Client: The target is an arthropod methenyltetrahydrofolate cyclohydrolase.

Its sequence is: MAAKVISGTEVARSIENDLRQQVSEMRRLSASFQPRMAIVQVGGREDSNVYIRMKLKAAENIGILAEHIKLPRDCTQPELLTKLAALNDSPLVHGIIVQMPVDSIHSMDAHLITDAVSPQKDIDGYNDHD

The starting minibinder is: MNYQEKIKALQEERKGIKAEKNATLAEMEKVKAEGSSAKNKKKVQELLDLAALLVVRMFVVRVPMAQEDIKQAEKEAAEEENN

Predicted complex (target, then binder):
């Protein structure tokens, strides 16, 4: 048999279906089961909007509550860090993605921002991270 | 690591996370069988929260699989335009 090329899209769809079933089963075990994530975006770059829209739609199909937190382009670094601290402290939020790059008129330290997410909630390492 | 190896690595990572979630659910059932004390109810809720986190991590692992296909197509298109 010839070696098969793995389609990332086909694998992703299969995993989406599996996760939808798992979330549904967990909700049968506990009605209050609700995986929740936050996607924090500063500004509104169109290329970032496409990836965020894809993530939001996939999360909804699975049964993950995904909140798109939009901050304006004039958001300062202290304001962003304050928002991340609130998300870190929220008992209802299980994962946090900061959509990079940050689209702000203010200079921001990307390393400081990504390090501000609690390690337990830092899930962005599997997205556009590299 | 090439594209195919990256997709396989992501599949392996997700399988590991799924195994951890299933172990968490097994522990939750054990705690529930020990009784409905306030201590046990709190532990069950902690295990449910961990399971929710692991579901979110599995979701995030699947996201780059489709994005890698898109990134590769964009790279190939850009190379064609340059010549």

Consultant: Every structure and effect described here is computed rather than measured.

Client: The first trial is R14Y. In the binder's first helix, R14 lies against target I15 and forms a salt bridge with D18. What happens?

Consultant: It gives a predicted gain and is carried forward. Y14 keeps the contact with target I15, reaches L19 and hydrogen-bonds to D18 and Q22. Tyrosine probably suits this mixed surface, offering a ring to the hydrophobic residues and a hydroxyl to the polar ones.

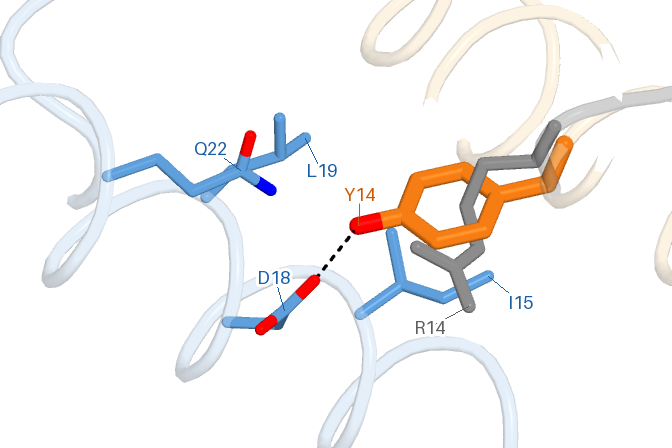
R14Y, with the old side chain gray, the new one orange, and target I15, D18, L19 and Q22 blue. Only one of the repeated predictions is pictured each time, with dashes for its possible hydrogen bonds; only those that persist from model to model count as bonds in the text.

Client: What about A51K? In the binder's second helix, A51 only grazes target M26 and F33.

Consultant: The predicted loss is large. No reliable pose emerges, so there are no new contacts to interpret. A long, charged side chain may fit poorly beside those hydrophobic residues.

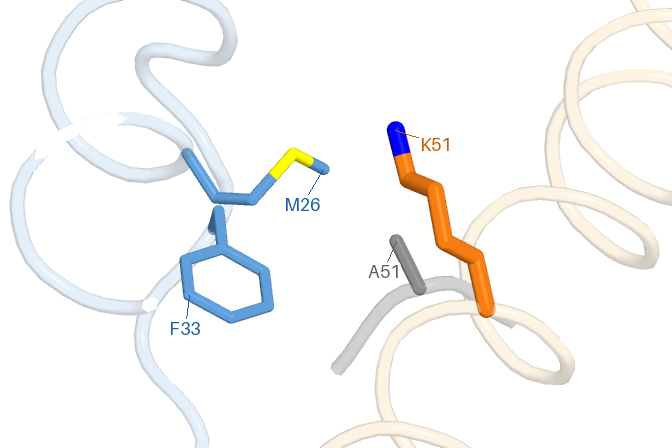
A51K with target M26 and F33.

Client: And K8R, where the first-helix lysine rests on target I6?

Consultant: It is predicted to be harmless, but brings no benefit, so K8 stays. Arginine also rests on target I6, and the two long, positive side chains seem interchangeable here.

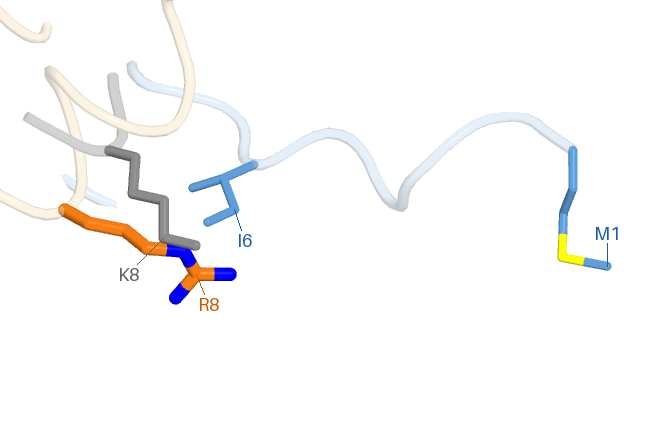
K8R with target M1 and I6.

Client: The next trial combines L25M, L48K and V55A. Binder L25 touches target M26, L48 touches S30, and V55 sits against P35 and I64.

Consultant: The modelled interaction gets much weaker. M25 still meets target M26, and K48 hydrogen-bonds to target S30 and S32 and touches F33. A55 keeps target P35 but loses I64. Alanine may leave a hydrophobic space underfilled, though no substitution is isolated.

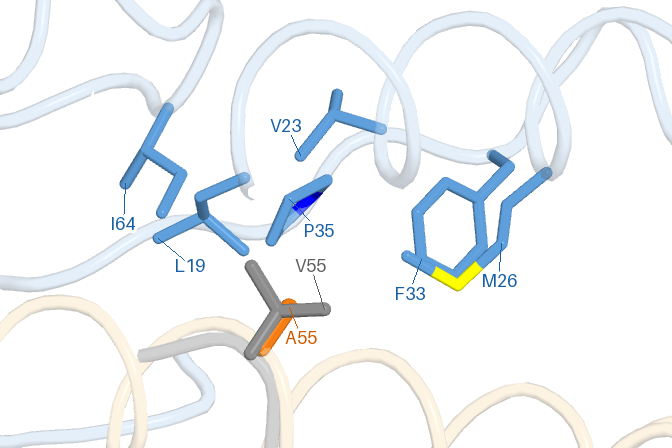
V55A with target M26, F33, P35 and I64.

Client: How about L53I, F59L and A66S? Binder L53 meets target H94 and Q120, and F59 spans target M37, K55, A58, A59, I62 and I64. In the binder's loop, A66 brushes target G8 and A12.

Consultant: Together they are predicted to weaken binding. The pose shifts, taking I53 to target A12, I15 and E16, and L59 toward target H94 and I123, with S66 hardly engaged. Leucine may not fill the phenyl ring's place, but the other substitutions could contribute.

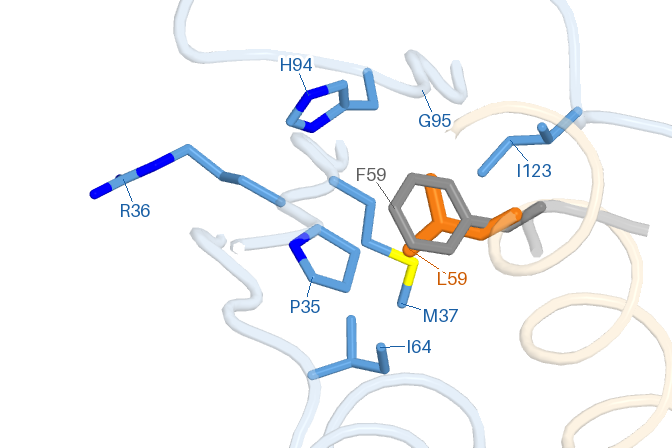
F59L with target M37, I64, H94 and I123, the old binder overlaid on the new pose.

Client: What does Q67M do? This binder loop glutamine has only a glancing contact with target Y51.

Consultant: It is predicted to be very harmful. The binder adopts a different pose, in which M67 has no lasting partner. The contacts don't explain so large an effect.

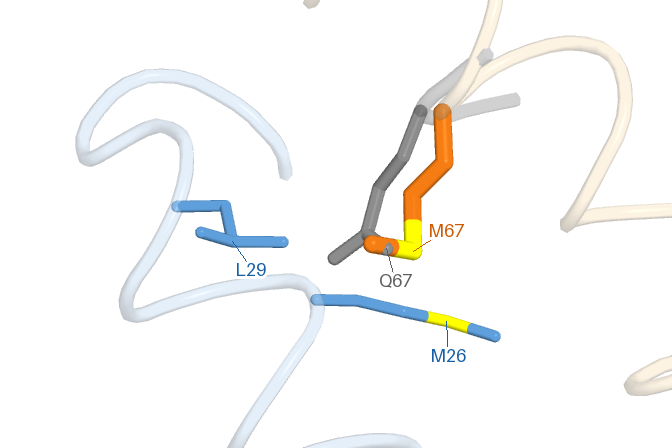
Q67M with target M26 and L29, the old binder overlaid on the new pose.

Client: Next are D49P, F59V and A66R. Binder D49 skims target H94, F59 fills the patch around target M37 and I62, and A66 brushes target G8 and A12.

Consultant: This is a predicted loss. In a different pose, P49 meets target M54 and V59 meets target M37 and I123. R66 hydrogen-bonds to the target backbone at P91 and V93, but lies near the positive K121. Proline may disturb the second helix, and valine may be too short to replace phenylalanine.

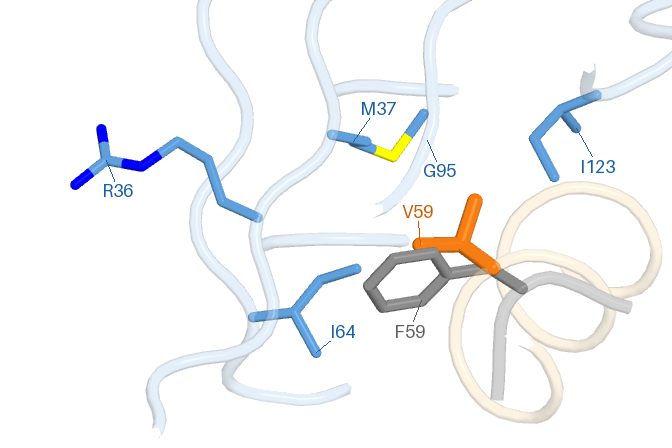
F59V with target M37 and I123, the old binder overlaid on the new pose.

Client: Suppose F59V comes with A52L and D69N instead? Binder A52 nestles against target F33, P35 and H94, while loop residue D69 touches target G8 and hydrogen-bonds to T9.

Consultant: The modelled interaction gets weaker. V59 touches target L19, I62 and I64, but no longer M37, K55, A58 or A59. L52 trades target P35 and H94 for M26, and N69 hydrogen-bonds to the backbone of target G8. Poorer filling at binder position 59 is a plausible cause, though unproven.

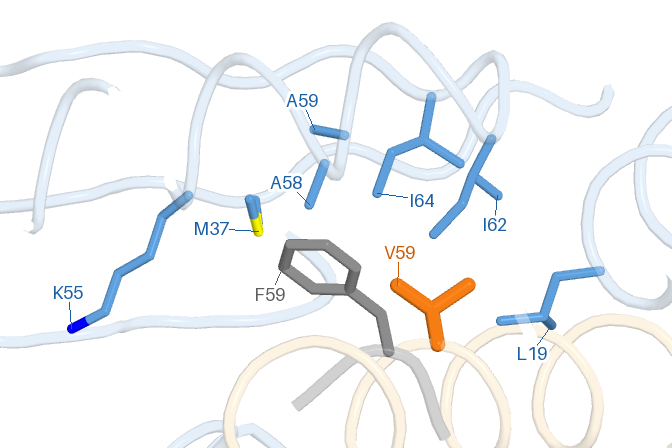
F59V with target L19, M37, I62 and I64.

Client: What of Y14D, R62M and D69Y? Binder Y14 lies along the target helix from I15 to Q22, R62 touches target A12 and I15 and pairs with E16, and D69 holds target T9.

Consultant: They bring a large predicted loss. The pose shifts and D14 disengages, while M62 meets target I15, E16 and L19, and Y69 meets target G8 and V11. Replacing the ring with a negative charge near target D18 probably hurts, as may losing the hydrogen bonds to target T9.

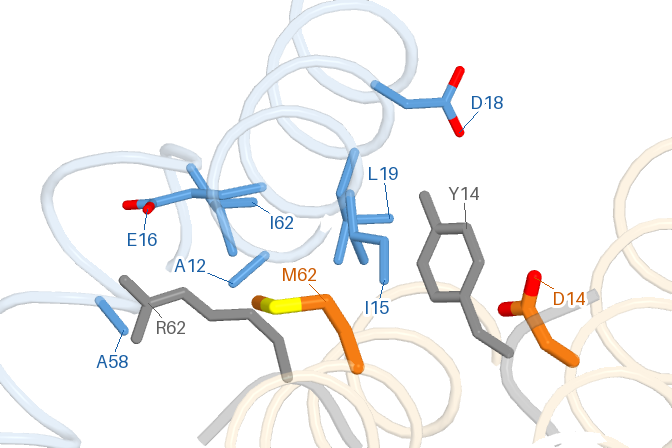
R62M and Y14D with target I15, E16, D18 and L19.

Client: Then K18R, A51W, R62Y and D69Q? Binder K18 and R62 form salt bridges with target D18 and E16 respectively. A51 grazes target M26 and F33, and D69 bonds to target T9.

Consultant: The set is predicted to weaken binding greatly. W51 presses on target M26 and F33, and Y62 on target A12, I15 and E16, but R18 has no stable partner and Q69 only skims target G8 and V11. Lost polar contacts or extra bulk could be responsible.

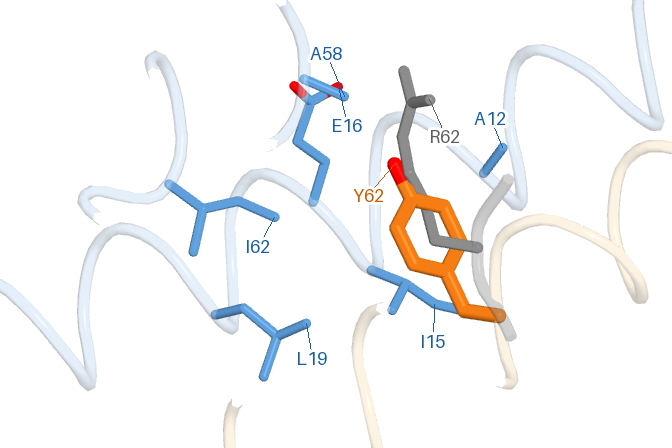
R62Y with target A12, I15 and E16.

Client: How do Y3K, Q4K and K71E fare? Binder Y3 and Q4 hydrogen-bond to the target backbone at G8 and I6, and third-helix K71 lightly touches target Y51.

Consultant: Predicted binding is essentially unchanged, and they are not kept. Binder K3 and K4 give up those backbone bonds, while E71 hydrogen-bonds to target Y51. Either the old bonds matter little or the new one compensates.

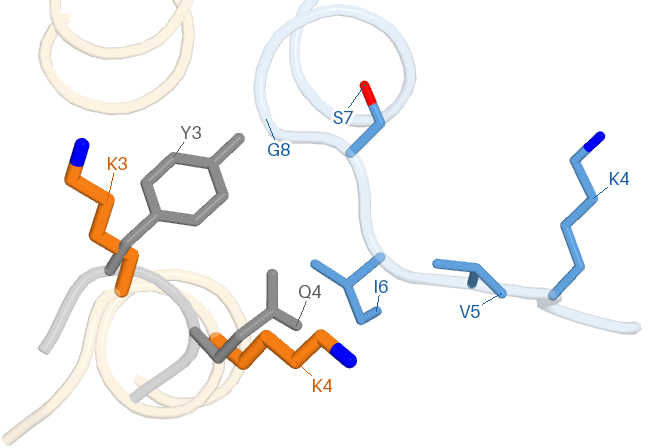
Q4K and Y3K with target V5, I6 and G8.

Client: And Q4I, L48Q and V55D? Binder Q4 lies on target V5 and I6, L48 on target S30, and V55 on target P35 and I64.

Consultant: A much weaker modelled interaction results. The binder sits differently, with I4 disengaged, Q48 on target Y51, and D55 paired with target K55 but near the negative D124. Burying a carboxylate is costly, so aspartate probably cannot stay in valine's hydrophobic site.

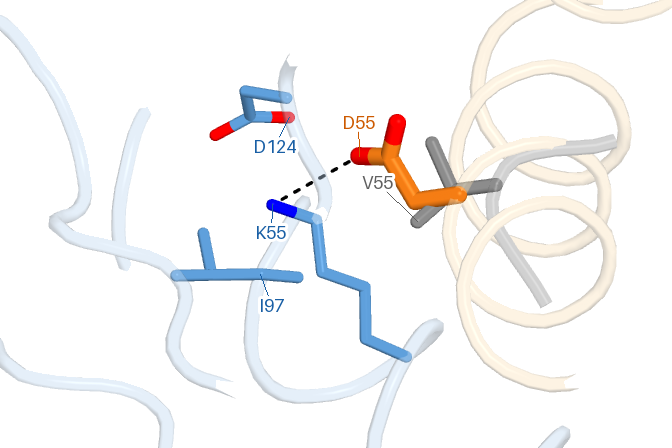
V55D with target K55, I97 and D124, the old binder overlaid on the new pose.

Client: What about V63W alone? Near the end of the binder's second helix, V63 scarcely reaches target K55.

Consultant: It is predicted to be harmful. The pose shifts, W63 lands on target M26, F33, P35 and H94, and binder R62 loses target A12 and E16. The big ring seems to gain its contacts at the expense of the overall fit.

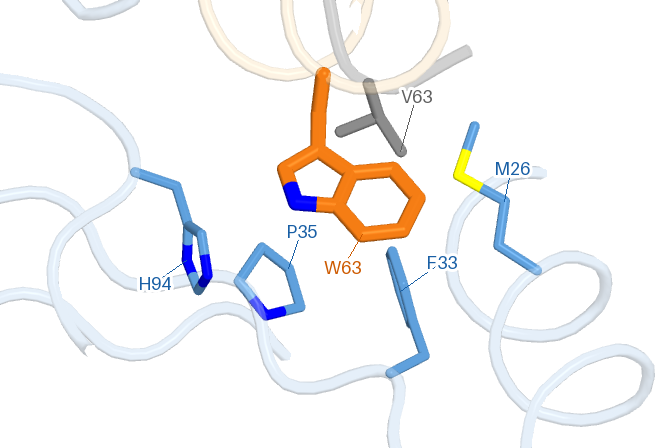
V63W with target M26, F33, P35 and H94, the old binder overlaid on the new pose.

Client: Another trial has D49S, V55R and D69T. The old residues skim target H94, rest on target P35 and I64, and bond to target T9, respectively.

Consultant: There is a large predicted loss. In a different pose, R55 forms a salt bridge with target D124 but sits near the positive K55, while S49 and T69 make only faint contact. This again suggests that charge is unwelcome at binder position 55, though it is not the only change.

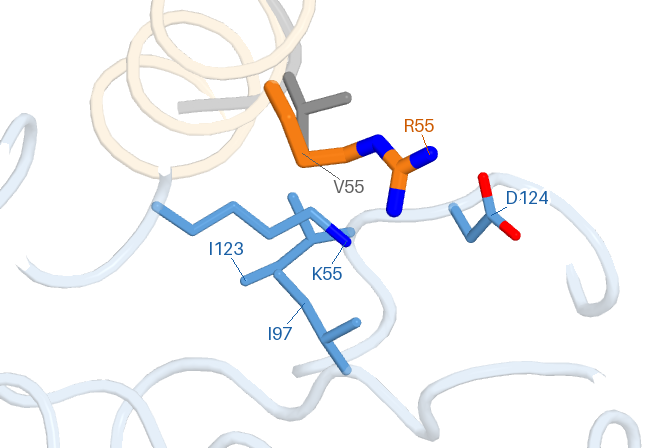
V55R with target K55, I97, I123 and D124, the old binder overlaid on the new pose.

Client: What happens with V56L, V60L and P64S, all in the second helix? Binder V56 touches target M37 and I123, V60 touches target I123, and P64 has no consistent partner.

Consultant: The modelled interaction gets stronger, and all three join Y14 in the best design so far. L56 adds target P35, I64 and H94, L60 adds target I97, and S64 meets target Y126. The longer leucines probably fill this largely hydrophobic surface better. Leucine also favors helices more than valine does, and removing proline may help, so the credit cannot be divided.

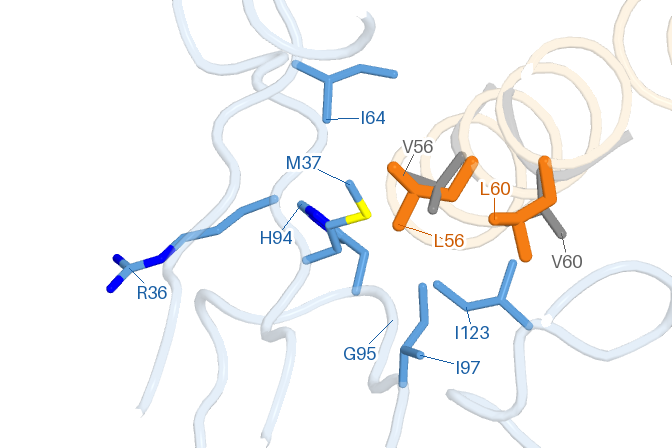
V56L and V60L with target M37, I64, H94, I97 and I123.

Client: Now F59M, R62A, A66P and Q67R? Binder F59 occupies the patch around target M37, and R62 touches target A12 and pairs with E16. A66 grazes target M54, while Q67 touches target Y51 and M54 and hydrogen-bonds to D128.

Consultant: The combination is predicted to strengthen binding and is carried forward. M59 keeps target M37, A58, A59, I62 and I64, while binder L60 picks up target K55. A62 rests on target I15, R67 meets target T9, and P66 brushes target G8 and T9. Flexible methionine may cover the patch while letting its neighbors settle, though none of the four is tested alone. The salt bridge to target E16 appears dispensable here.

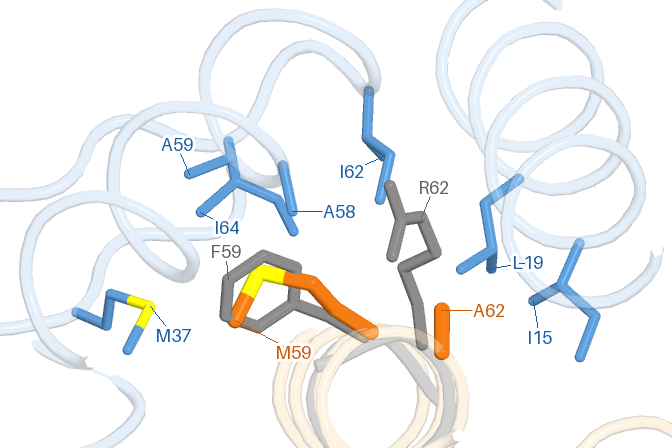
F59M and R62A with target I15, M37, A58, A59, I62 and I64.

Client: And L48Y, V55F, M59F and I70N? Binder L48 skims target S30, S32 and F33, and V55 sits on target P35 and I64. M59 fills the patch around target M37, and I70 touches target S7.

Consultant: They are predicted to be very harmful. The pose changes, placing Y48 on target Y51 and M54, F55 on target M37, I97 and I123, and F59 toward target P35 and H94, with N70 unengaged. Since earlier designs accommodate F59, too much bulk at binder position 55 is a likelier cause, though the other substitutions may contribute.

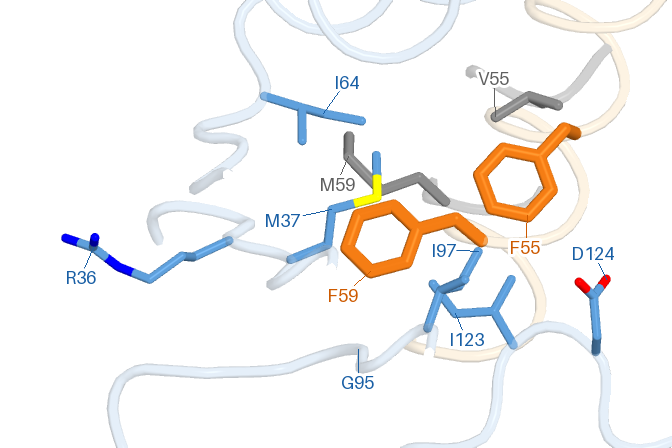
M59F and V55F with target M37, I64, I97 and I123, the old binder overlaid on the new pose.

Client: Which design is best overall?

Consultant: The one carrying R14Y, V56L, F59M, V60L, R62A, P64S, A66P and Q67R. It shows a large predicted gain over the start, with a confidently modelled interface.

Its sequence is: MNYQEKIKALQEEYKGIKAEKNATLAEMEKVKAEGSSAKNKKKVQELLDLAALLVLRMMLVAVSMPREDIKQAEKEAAEEENN

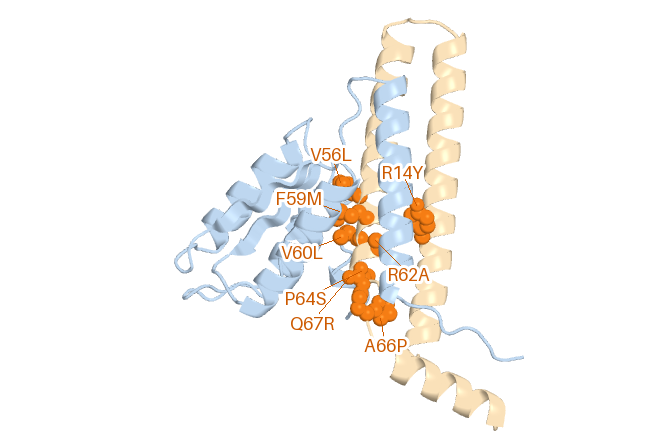
The whole final complex, with the target pale blue, the binder pale orange, and side chains that differ from the start as orange spheres.

Client: So what does this target want from a binder?

Consultant: The predictions favor a second helix with a hydrophobic face of well-matched sizes. Small A52 fits against target F33, P35 and H94, and V55 against target P35 and I64. Leucines at 56 and 60 cover target M37, I97 and I123. Position 59 seems to need the reach of methionine or phenylalanine to meet target A58 and A59, while alanine is enough at 62.

On the first helix, they favor tyrosine at 14, the only substitution with a predicted gain on its own, facing target I15, D18, L19 and Q22. Binder K18 and K21 add polar contacts to target D18 and Q22.

They argue against K51, W63 and M67 in the binder, each a predicted loss alone. Every trial that replaces binder V55 or D69, or puts leucine or valine at 59, also weakens the modelled interaction, although always alongside other substitutions. New contacts that come with a displaced pose do not pay off here, so the predictions favor filling out the existing fit.